User: What surface does this nanobody cover on its target, a putative DNA-binding protein of the MmcQ/YjbR family?

Target: MSVEEIQNICRQLPTVTEDIKWGHDLVFSVGEKMFCVVGLDQSPTTASFKVRDDEFEEISNSPGFKPAPYVARYKWVLIEDVNKMKKADWEKYLLQSYELVKNKLPLKVRK

Starting nanobody: EVQLVESGGGVVQPGGSLRLSCVASRITIPIPMMAWYRQTPGNQRDWLATIFSDDKTSYADSVKGRFTVSRDNAKNTVYLQMNSLRPEDTALYYCRDDVEAYWGQGTLVTVSS

Co-folded model of the target and the binder:
Amino acid sequence: MSVEEIQNICRQLPTVTEDIKWGHDLVFSVGEKMFCVVGLDQSPTTASFKVRDDEFEEISNSPGFKPAPYVARYKWVLIEDVNKMKKADWEKYLLQSYELVKNKLPLKVRK
Amino acid sequence: EVQLVESGGGVVQPGGSLRLSCVASRITIPIPMMAWYRQTPGNQRDWLATIFSDDKTSYADSVKGRFTVSRDNAKNTVYLQMNSLRPEDTALYYCRDDVEAYWGQGTLVTVSS
């Protein structure tokens, strides 16, 4: 899974913005709230995204995953190598993270 | 929901310094990613600096070496020390919770002789 393929998935979602944050990270947002962070300065490339409360413990303890730094309390996980997950799973988790973040936005900014 | 209030803006001559404060209230734990942005009329808000809960910092190239972000967790306050100010630093300065996307109301900095 490449950074470009992650970009293509996120860009298909409604009202997604992307930006470089903190000098190095590619960040995808809905309603200004981030839902996916790609660690461009990492080798191999990492990514973080939000998961459901009921799957956080299992996913974050799975091989190649860990609780995301700083934001684990918000149920974010980090994948240590973006190539260790298949495209279909990326499509599922990126859509899920997007929806989880979007559903916590105030109604006036949800779109 | 968190409330952020900036202060410390004002008028200063080129080459001068100012220290901005951002006080966070209505929080139960320290905000993990606090950032400073600035905005000039007709433009988007530009990211300047972020401080993380482990006190790591990151800076935009335009302010590296002149601006320093710091925090005082006992006061739930983040600071922006601005040195060697230039007229192009004139802007409305905002703090932001970069995780939850909450903004303060801003504090105006004017650099003019």
């Amino acid at each position: 899974m490449s950074v470009e393929e992650i970009q293509n998935i996120c860009r298909q979602l409604p009202t997604v913005t992307e930006d470089i944050k903190w000098g190095h990270d590619l960040v995808f947002s809905v309603g200004e709230k981030m839902f996916c962070v790609v660690g461009l300065d990492q080798s191999p490339t990492t990514a973080s995204f939000k998961v459901r409360d009921d799957e956080f413990e299992e996913i974050s303890n799975s091989p190649g995953f860990k609780p995301a730094p700083y934001v684990a309390r918000y149920k974010w996980v980090l994948i240590e190598d973006v190539n260790k997950m298949k495209k279909a799973d990326w499509e599922k988790y990126l859509l899920q993270s997007y929806e989880l973040v979007k559903n916590k936005l105030p109604l006036k900014v949800r779109k | 929901e968190v409330q952020l209030v900036e202060s410390g803006g004002g008028v200063v001559q080129p080459g001068g310094s100012l220290r901005l404060s951002c006080v966070a209230s209505r929080i139960t734990i320290p905000i993990p990613m606090m950032a400073w942005y600035r905005q000039t009329p007709g433009n988007q808000r530009d990211w300047l600096a972020t401080i993380f809960s482990d006190d790591k910092t990151s800076y935009a190239d335009s302010v590296k070496g002149r601006f320093t972000v710091s925090r005082d967790n006992a006061k739930n306050t983040v600071y922006l020390q601005m040195n060697s100010l230039r007229p192009e630093d004139t802007a409305l300065y905002y703090c932001r919770d970069d995780v939850e996307a909450y903004w303060g109301q801003g504090t105006l900095v004017t650099v003019s002789s």

Expert: It covers a patch of loops and strands where the target's aromatic Trp22, Tyr70 and Tyr74 and nonpolar Met34 and Val71 lie among charged Lys21, Glu32, Lys33 and Arg73. Numbering is sequential along each chain and follows no antibody scheme. Every structure and change in binding here is computed rather than measured.

User: Is the I29N, F52L, Y102F variant a stronger binder than the starting design?

Expert: No, it is predicted to be weaker, so the start remains the current lead. In CDR2, Phe52 lies against target Trp22 and Tyr70, whereas leucine reaches only Tyr70, and binder Ser58 loses its hydrogen bond to the Trp22 backbone. Asn29 still meets target Arg73, and position 102 hardly participates. A looser hold on Trp22 is a plausible cause.

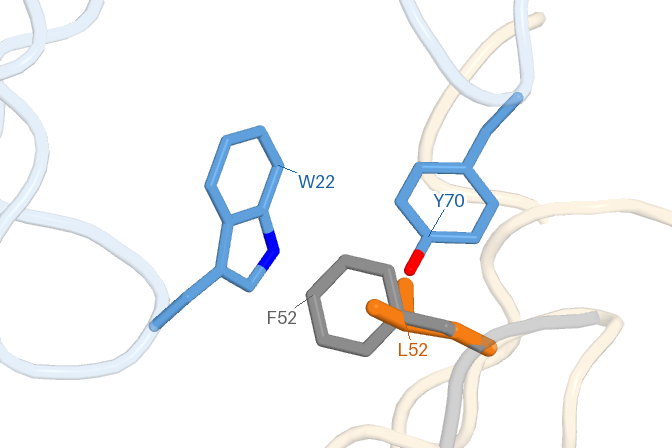
F52L is shown with the old side chain in gray, the new one in orange, and target Trp22 and Tyr70 in blue. Each close-up shows one of several predicted models, with close polar atoms joined by dashes; the text goes by what most predictions agree on, which may be fewer bonds.

User: How do I29Y and P32E alter the interaction?

Expert: The predicted interaction is enhanced, and this variant becomes the current lead. In CDR1, Tyr29 keeps isoleucine's contact with target Arg73 and adds Tyr74. Binder Glu32 stays against target Tyr70, trading proline's Tyr74 contact for a salt bridge to Arg73. Both a ring and an acid suit an arginine neighbor, so either could help.

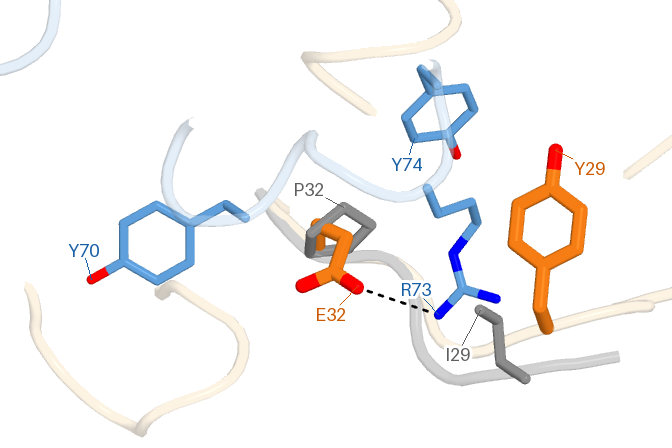
P32E and I29Y are shown with target Tyr70, Arg73 and Tyr74.

User: Do Y29R, E32P and S58A improve or worsen binding?

Expert: Neither; they look neutral in the prediction, and the current lead stays. Arg29 puts positive charge beside target Arg73, Pro32 gives up the salt bridge to it, and Ala58 loses the hydrogen bond to target Trp22. All still touch the target, but the contacts don't explain why these changes cost so little.

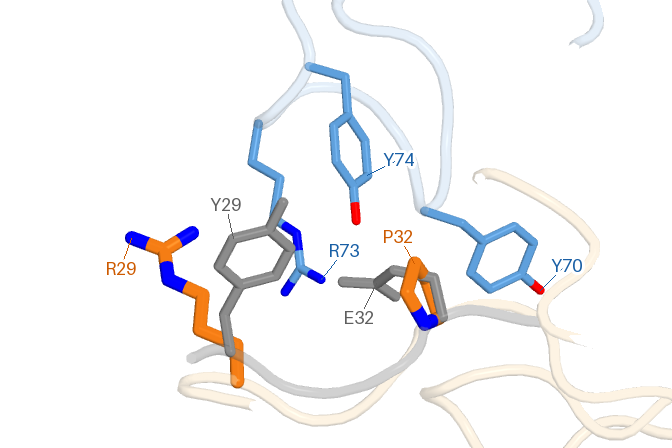
E32P and Y29R appear beside target Tyr70, Arg73 and Tyr74.

User: Would F52Y, D54H and E100Q be a step backward?

Expert: Yes, modelled binding worsens greatly. Tyr52 loses phenylalanine's contact with target Trp22, and His54 loses aspartate's hydrogen bond and packing with target Tyr70. In CDR3, Gln100 replaces the salt bridge to target Lys33 with a backbone hydrogen bond. The blame cannot be divided among these simultaneous changes.

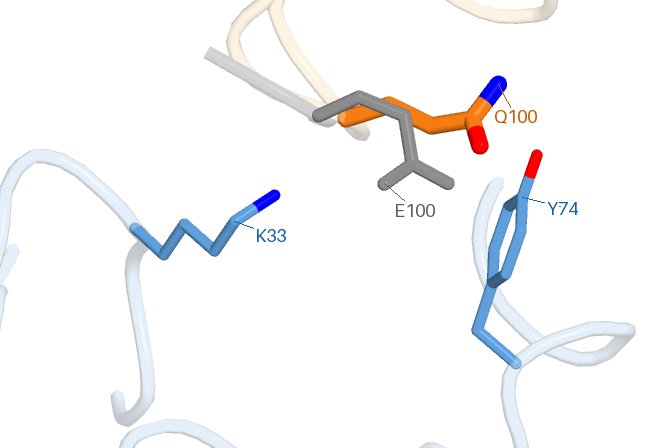
E100Q is shown with target Lys33 and Tyr74.

User: Do P30E and D98Y impair binding?

Expert: Yes, predicted binding is severely impaired, and no reliable bound arrangement emerges. In the current lead, Pro30 only grazes target Arg73, while Asp98 in CDR3 hydrogen-bonds to target Trp22. A bulky tyrosine may not fit that polar spot, though there are no new contacts to check.

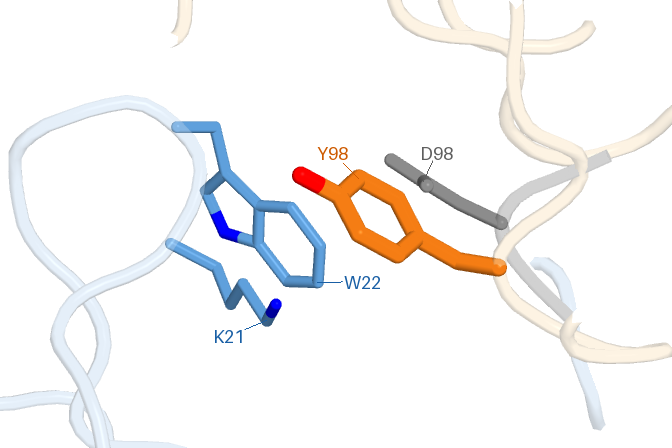
D98Y is shown with target Lys21 and Trp22.

User: Tell me whether P30G, M33I and D98E affect binding.

Expert: They seem to: computed binding improves, and all three are carried forward. Glu98 exchanges aspartate's hydrogen bond to target Trp22 for packing against it and a salt bridge to target Lys21, plausibly through its longer reach. Ile33 keeps methionine's contacts with target Trp22 and Tyr70 but drops Met34, while position 30 stays peripheral. No mutation is isolated here.

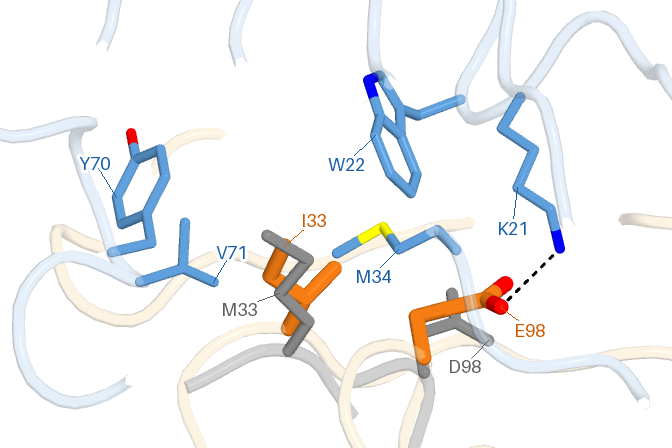
M33I and D98E appear with target Lys21, Trp22, Met34, Tyr70 and Val71.

User: Is the G30D, S53N, S58D variant a stronger binder than the current lead?

Expert: No, it is expected to be far weaker. Ser58 in CDR2 rests against target Trp22 and hydrogen-bonds to its backbone, whereas Asp58 only skims Trp22 and His24. Binder positions 30 and 53 remain marginal. Since an earlier variant tolerates Ala58, the added charge may matter more than the missing bond.

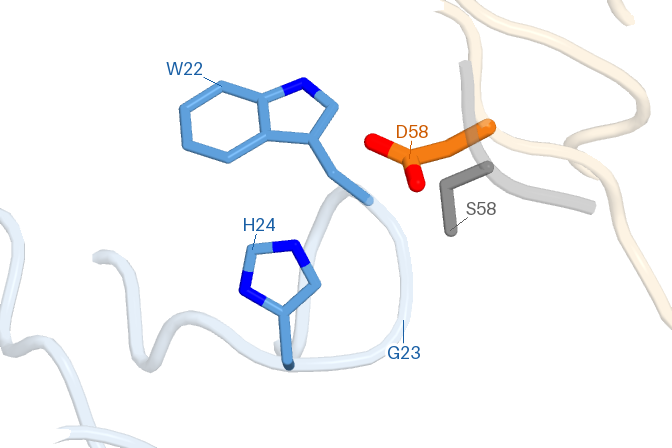
S58D is shown with target Trp22, Gly23 and His24.

User: State how E32Y, R96Q and E100L alter the interaction.

Expert: The predicted interaction is greatly diminished, and the nanobody cannot be placed with confidence. These mutations remove the charges that pair binder Glu32 with target Arg73, binder Arg96 with target Glu32, and binder Glu100 with target Lys33. Losing them together probably undermines the electrostatic match.

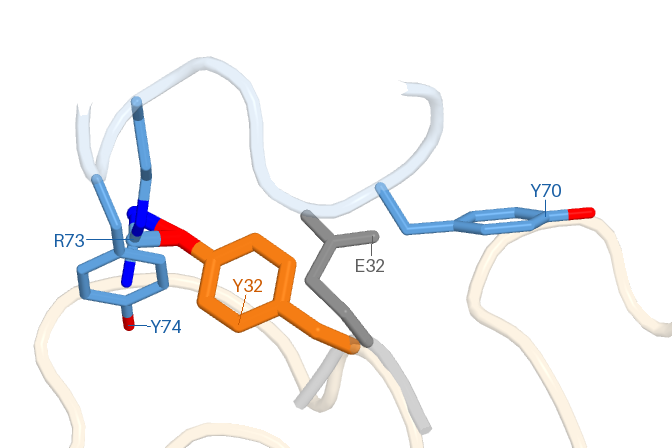
E32Y is shown with target Tyr70, Arg73 and Tyr74.

User: Can you tell me whether D54Y and E100D improve or worsen binding?

Expert: They worsen predicted binding sharply. Tyr54 still touches target Tyr70 but lacks aspartate's hydrogen bond. Asp100, perhaps too short, loses both the salt bridge to target Lys33 and the hydrogen bond to Tyr74. Binder Glu32 and Val99 also slip off target Tyr70 and Val71, respectively.

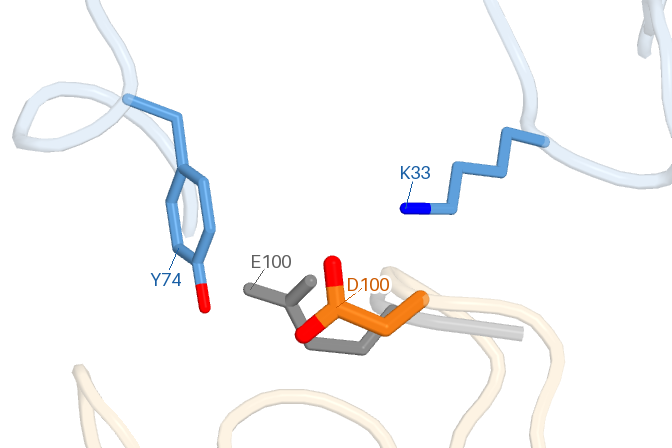
E100D appears beside target Lys33 and Tyr74.

User: Would F52Y with E100Q set this binder back?

Expert: Yes, computed binding becomes much worse. Tyr52 again loses target Trp22, and Gln100 retains only a glancing touch on target Lys33 and Tyr74. Binder Ser58 also stops resting against Trp22, and Glu98 loses its bridge to target Lys21. The extra hydroxyl may disturb the fit around Trp22, though both Tyr52 variants also carry Gln100.

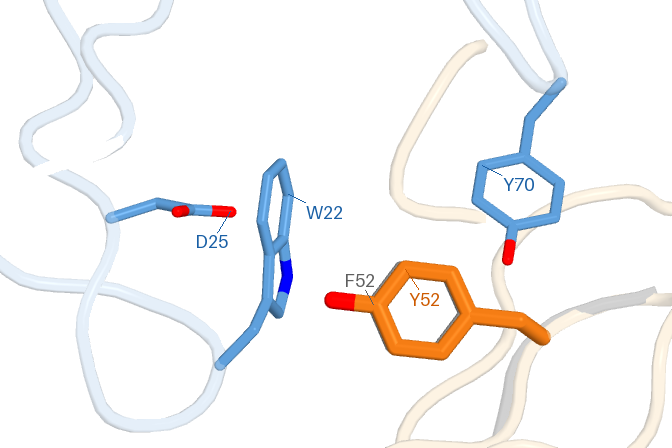
F52Y is shown with target Trp22, Asp25 and Tyr70.

User: Do S53P and E98L impair binding?

Expert: Yes, the prediction shows heavy impairment and yields no trustworthy complex. Leucine cannot replace Glu98's salt bridge to target Lys21. Ser53 scarcely meets target Tyr70, but proline could distort CDR2, so either mutation may be responsible.

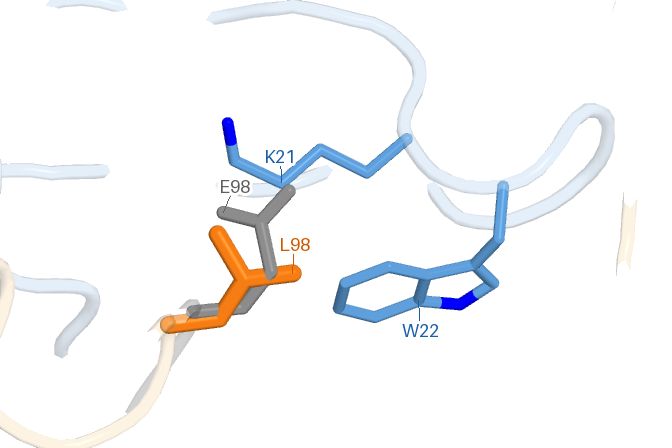
E98L is shown with target Lys21 and Trp22.

User: Do Y29F and D54V affect how the nanobody binds?

Expert: They seem to: modelled binding weakens. Phe29 keeps tyrosine's contact with target Arg73 and adds Tyr74, but Val54 loses aspartate's hold on target Tyr70 entirely. Binder Ile33 also leaves target Trp22. The result is consistent with Asp54's hydrogen bond helping to seat CDR2.

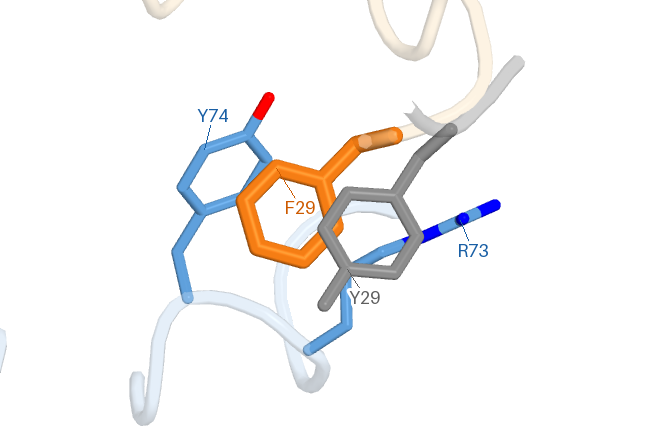
Y29F appears beside target Arg73 and Tyr74.

User: Does the Y29E, E32P variant bind more strongly than the current lead?

Expert: No, it is predicted to be about equivalent, so neither mutation is kept. Pro32 loses the salt bridge to target Arg73 but nestles against Tyr70, Arg73 and Tyr74, while Glu29 forms its own bridge to Arg73. Moving the acid along CDR1 may roughly balance the loss.

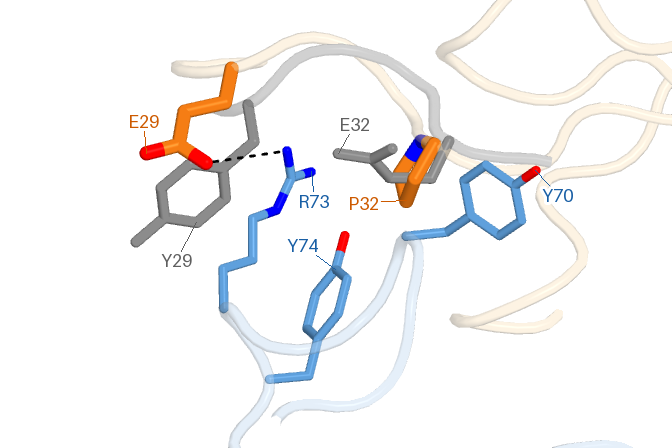
E32P and Y29E are shown with target Tyr70, Arg73 and Tyr74.

User: How do Y29D, E100R and A101H change the interaction?

Expert: The computed interaction is much diminished. Arg100 loses glutamate's bonds to target Lys33 and Tyr74 and brings positive charge near Arg73. His101 touches target Lys33 and Met34, where alanine meets target Glu32 and Lys33. Asp29 gains a salt bridge to Arg73, apparently too little to offset the CDR3 changes.

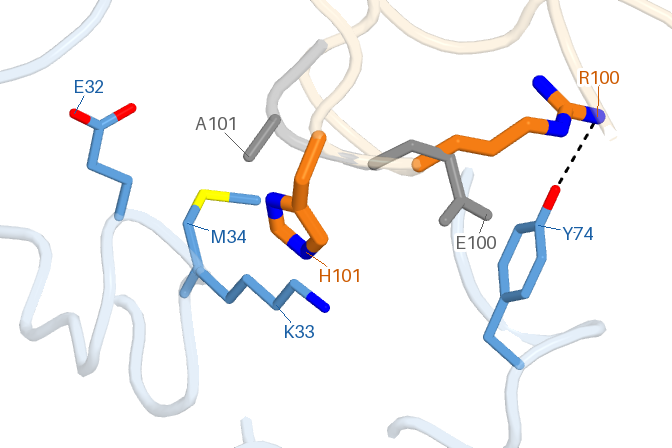
A101H and E100R appear with target Glu32, Lys33, Met34 and Tyr74.

User: Can you tell me whether E32Q, S53K and D54P improve or worsen binding to the target?

Expert: They are predicted to worsen it greatly. Gln32 loses the salt bridge to target Arg73, the previously peripheral position 53 puts a like charge near that arginine, and Pro54 abandons target Tyr70. Repulsion and lost polar contacts could both contribute.

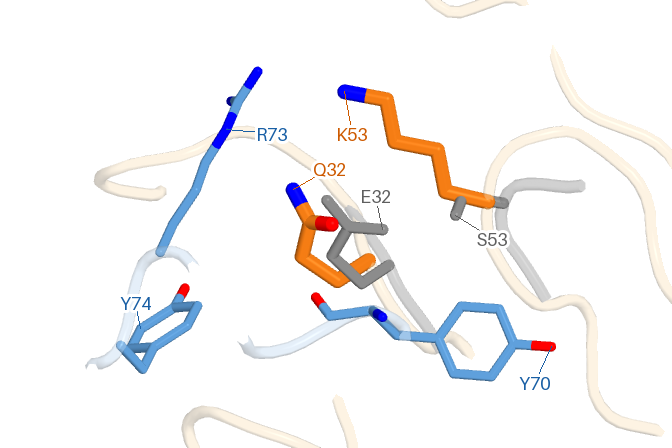
E32Q and S53K are shown with target Tyr70, Arg73 and Tyr74.

User: Would Y29W, G30E and I33L be a step backward?

Expert: Yes, expected binding falls steeply. Yet Trp29 still lies against target Arg73, Glu30 remains marginal, and Leu33 meets target Trp22 and Tyr70 as isoleucine does. The contacts don't explain this result.

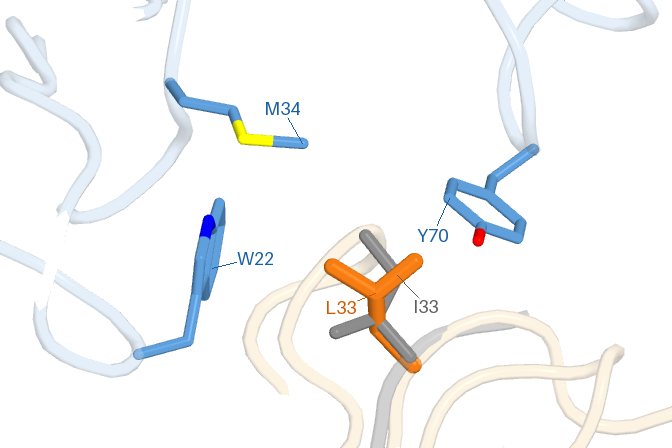
I33L is shown with target Trp22, Met34 and Tyr70.

User: Do I31L and E100Q impair binding?

Expert: No, they improve predicted binding, and this variant becomes the current lead. Gln100 gives up the salt bridge to target Lys33 but keeps the hydrogen bond to Tyr74. Position 31 has no lasting target contact before or after, yet its CDR1 neighbors gain hydrogen bonds: the Thr28 backbone to target Arg73, and both the Gly30 backbone and Glu32 to target Tyr74. Leucine may reshape the loop, though its effect is not isolated. Gln100's presence here also points suspicion toward F52Y in the earlier losses.

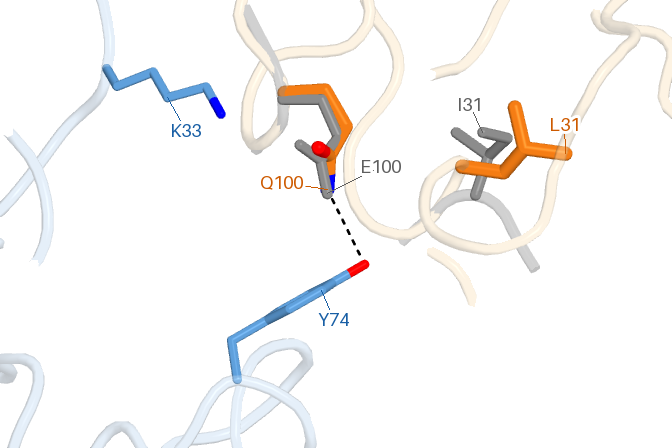
E100Q and I31L are shown with target Lys33 and Tyr74.

User: Tell me whether Y29I and Q100E affect binding.

Expert: They seem to: computed binding weakens, and the current lead stays. Ile29 loses tyrosine's contacts with target Arg73 and Tyr74, and the backbone hydrogen bonds from binder Thr28 and Gly30 disappear. Glu100 regains the bridge to target Lys33 but no longer hydrogen-bonds to Tyr74. The fit of CDR1 may outweigh that bridge.

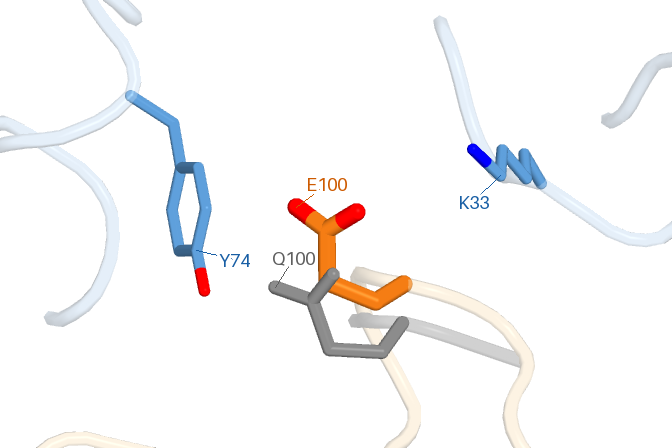
Q100E appears beside target Lys33 and Tyr74.

User: Which design is best overall?

Expert: The one carrying I29Y, P30G, I31L, P32E, M33I, D98E and E100Q. It is predicted to bind far better than the start, with a confidently modelled interface.

Final nanobody: EVQLVESGGGVVQPGGSLRLSCVASRITYGLEIMAWYRQTPGNQRDWLATIFSDDKTSYADSVKGRFTVSRDNAKNTVYLQMNSLRPEDTALYYCRDEVQAYWGQGTLVTVSS

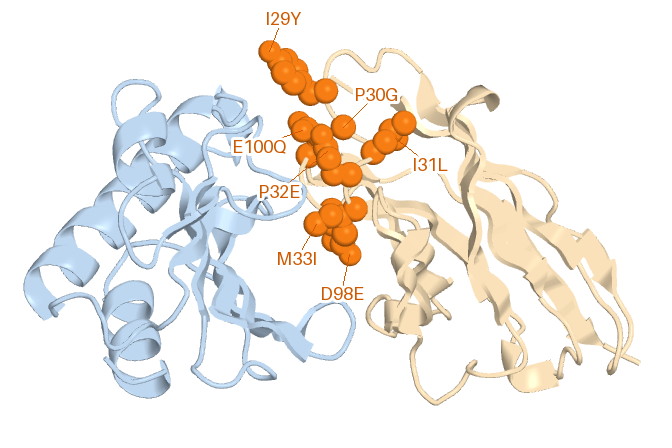
The whole final complex shows the target in pale blue, the binder in pale orange, and side chains that differ from the start as orange spheres.

User: What does this target want from a binder?

Expert: The mutations come in groups, so individual preferences are inferences. Around target Trp22, the predictions favor close packing by binder Ile33, Trp47, Thr50 and Phe52, with small, uncharged Ser58. They favor acids at binder 54 and 98: aspartate to hydrogen-bond with target Tyr70, and glutamate to reach target Lys21.

At target Arg73 and Tyr74, they favor a CDR1 with aromatic Tyr29, Gly30, Leu31 and acidic Glu32, although one variant moves the acid to 29 without evident cost. Binder Val99 supplies nonpolar contact with target Val71 and Tyr74, while position 100 suits a long polar side chain, glutamine or glutamate, able to bond to Tyr74. Binder Arg96 and Trp103 provide partners for target Glu32, with small Ala101 alongside.

The predictions disfavor variants with leucine or tyrosine at binder 52, replacements for Asp54, an acid at 30 or 58, tyrosine or leucine at 98, or aspartate at 100. They also argue against removing several salt bridges together, or placing positive charge at binder 53 or 100, near target Arg73.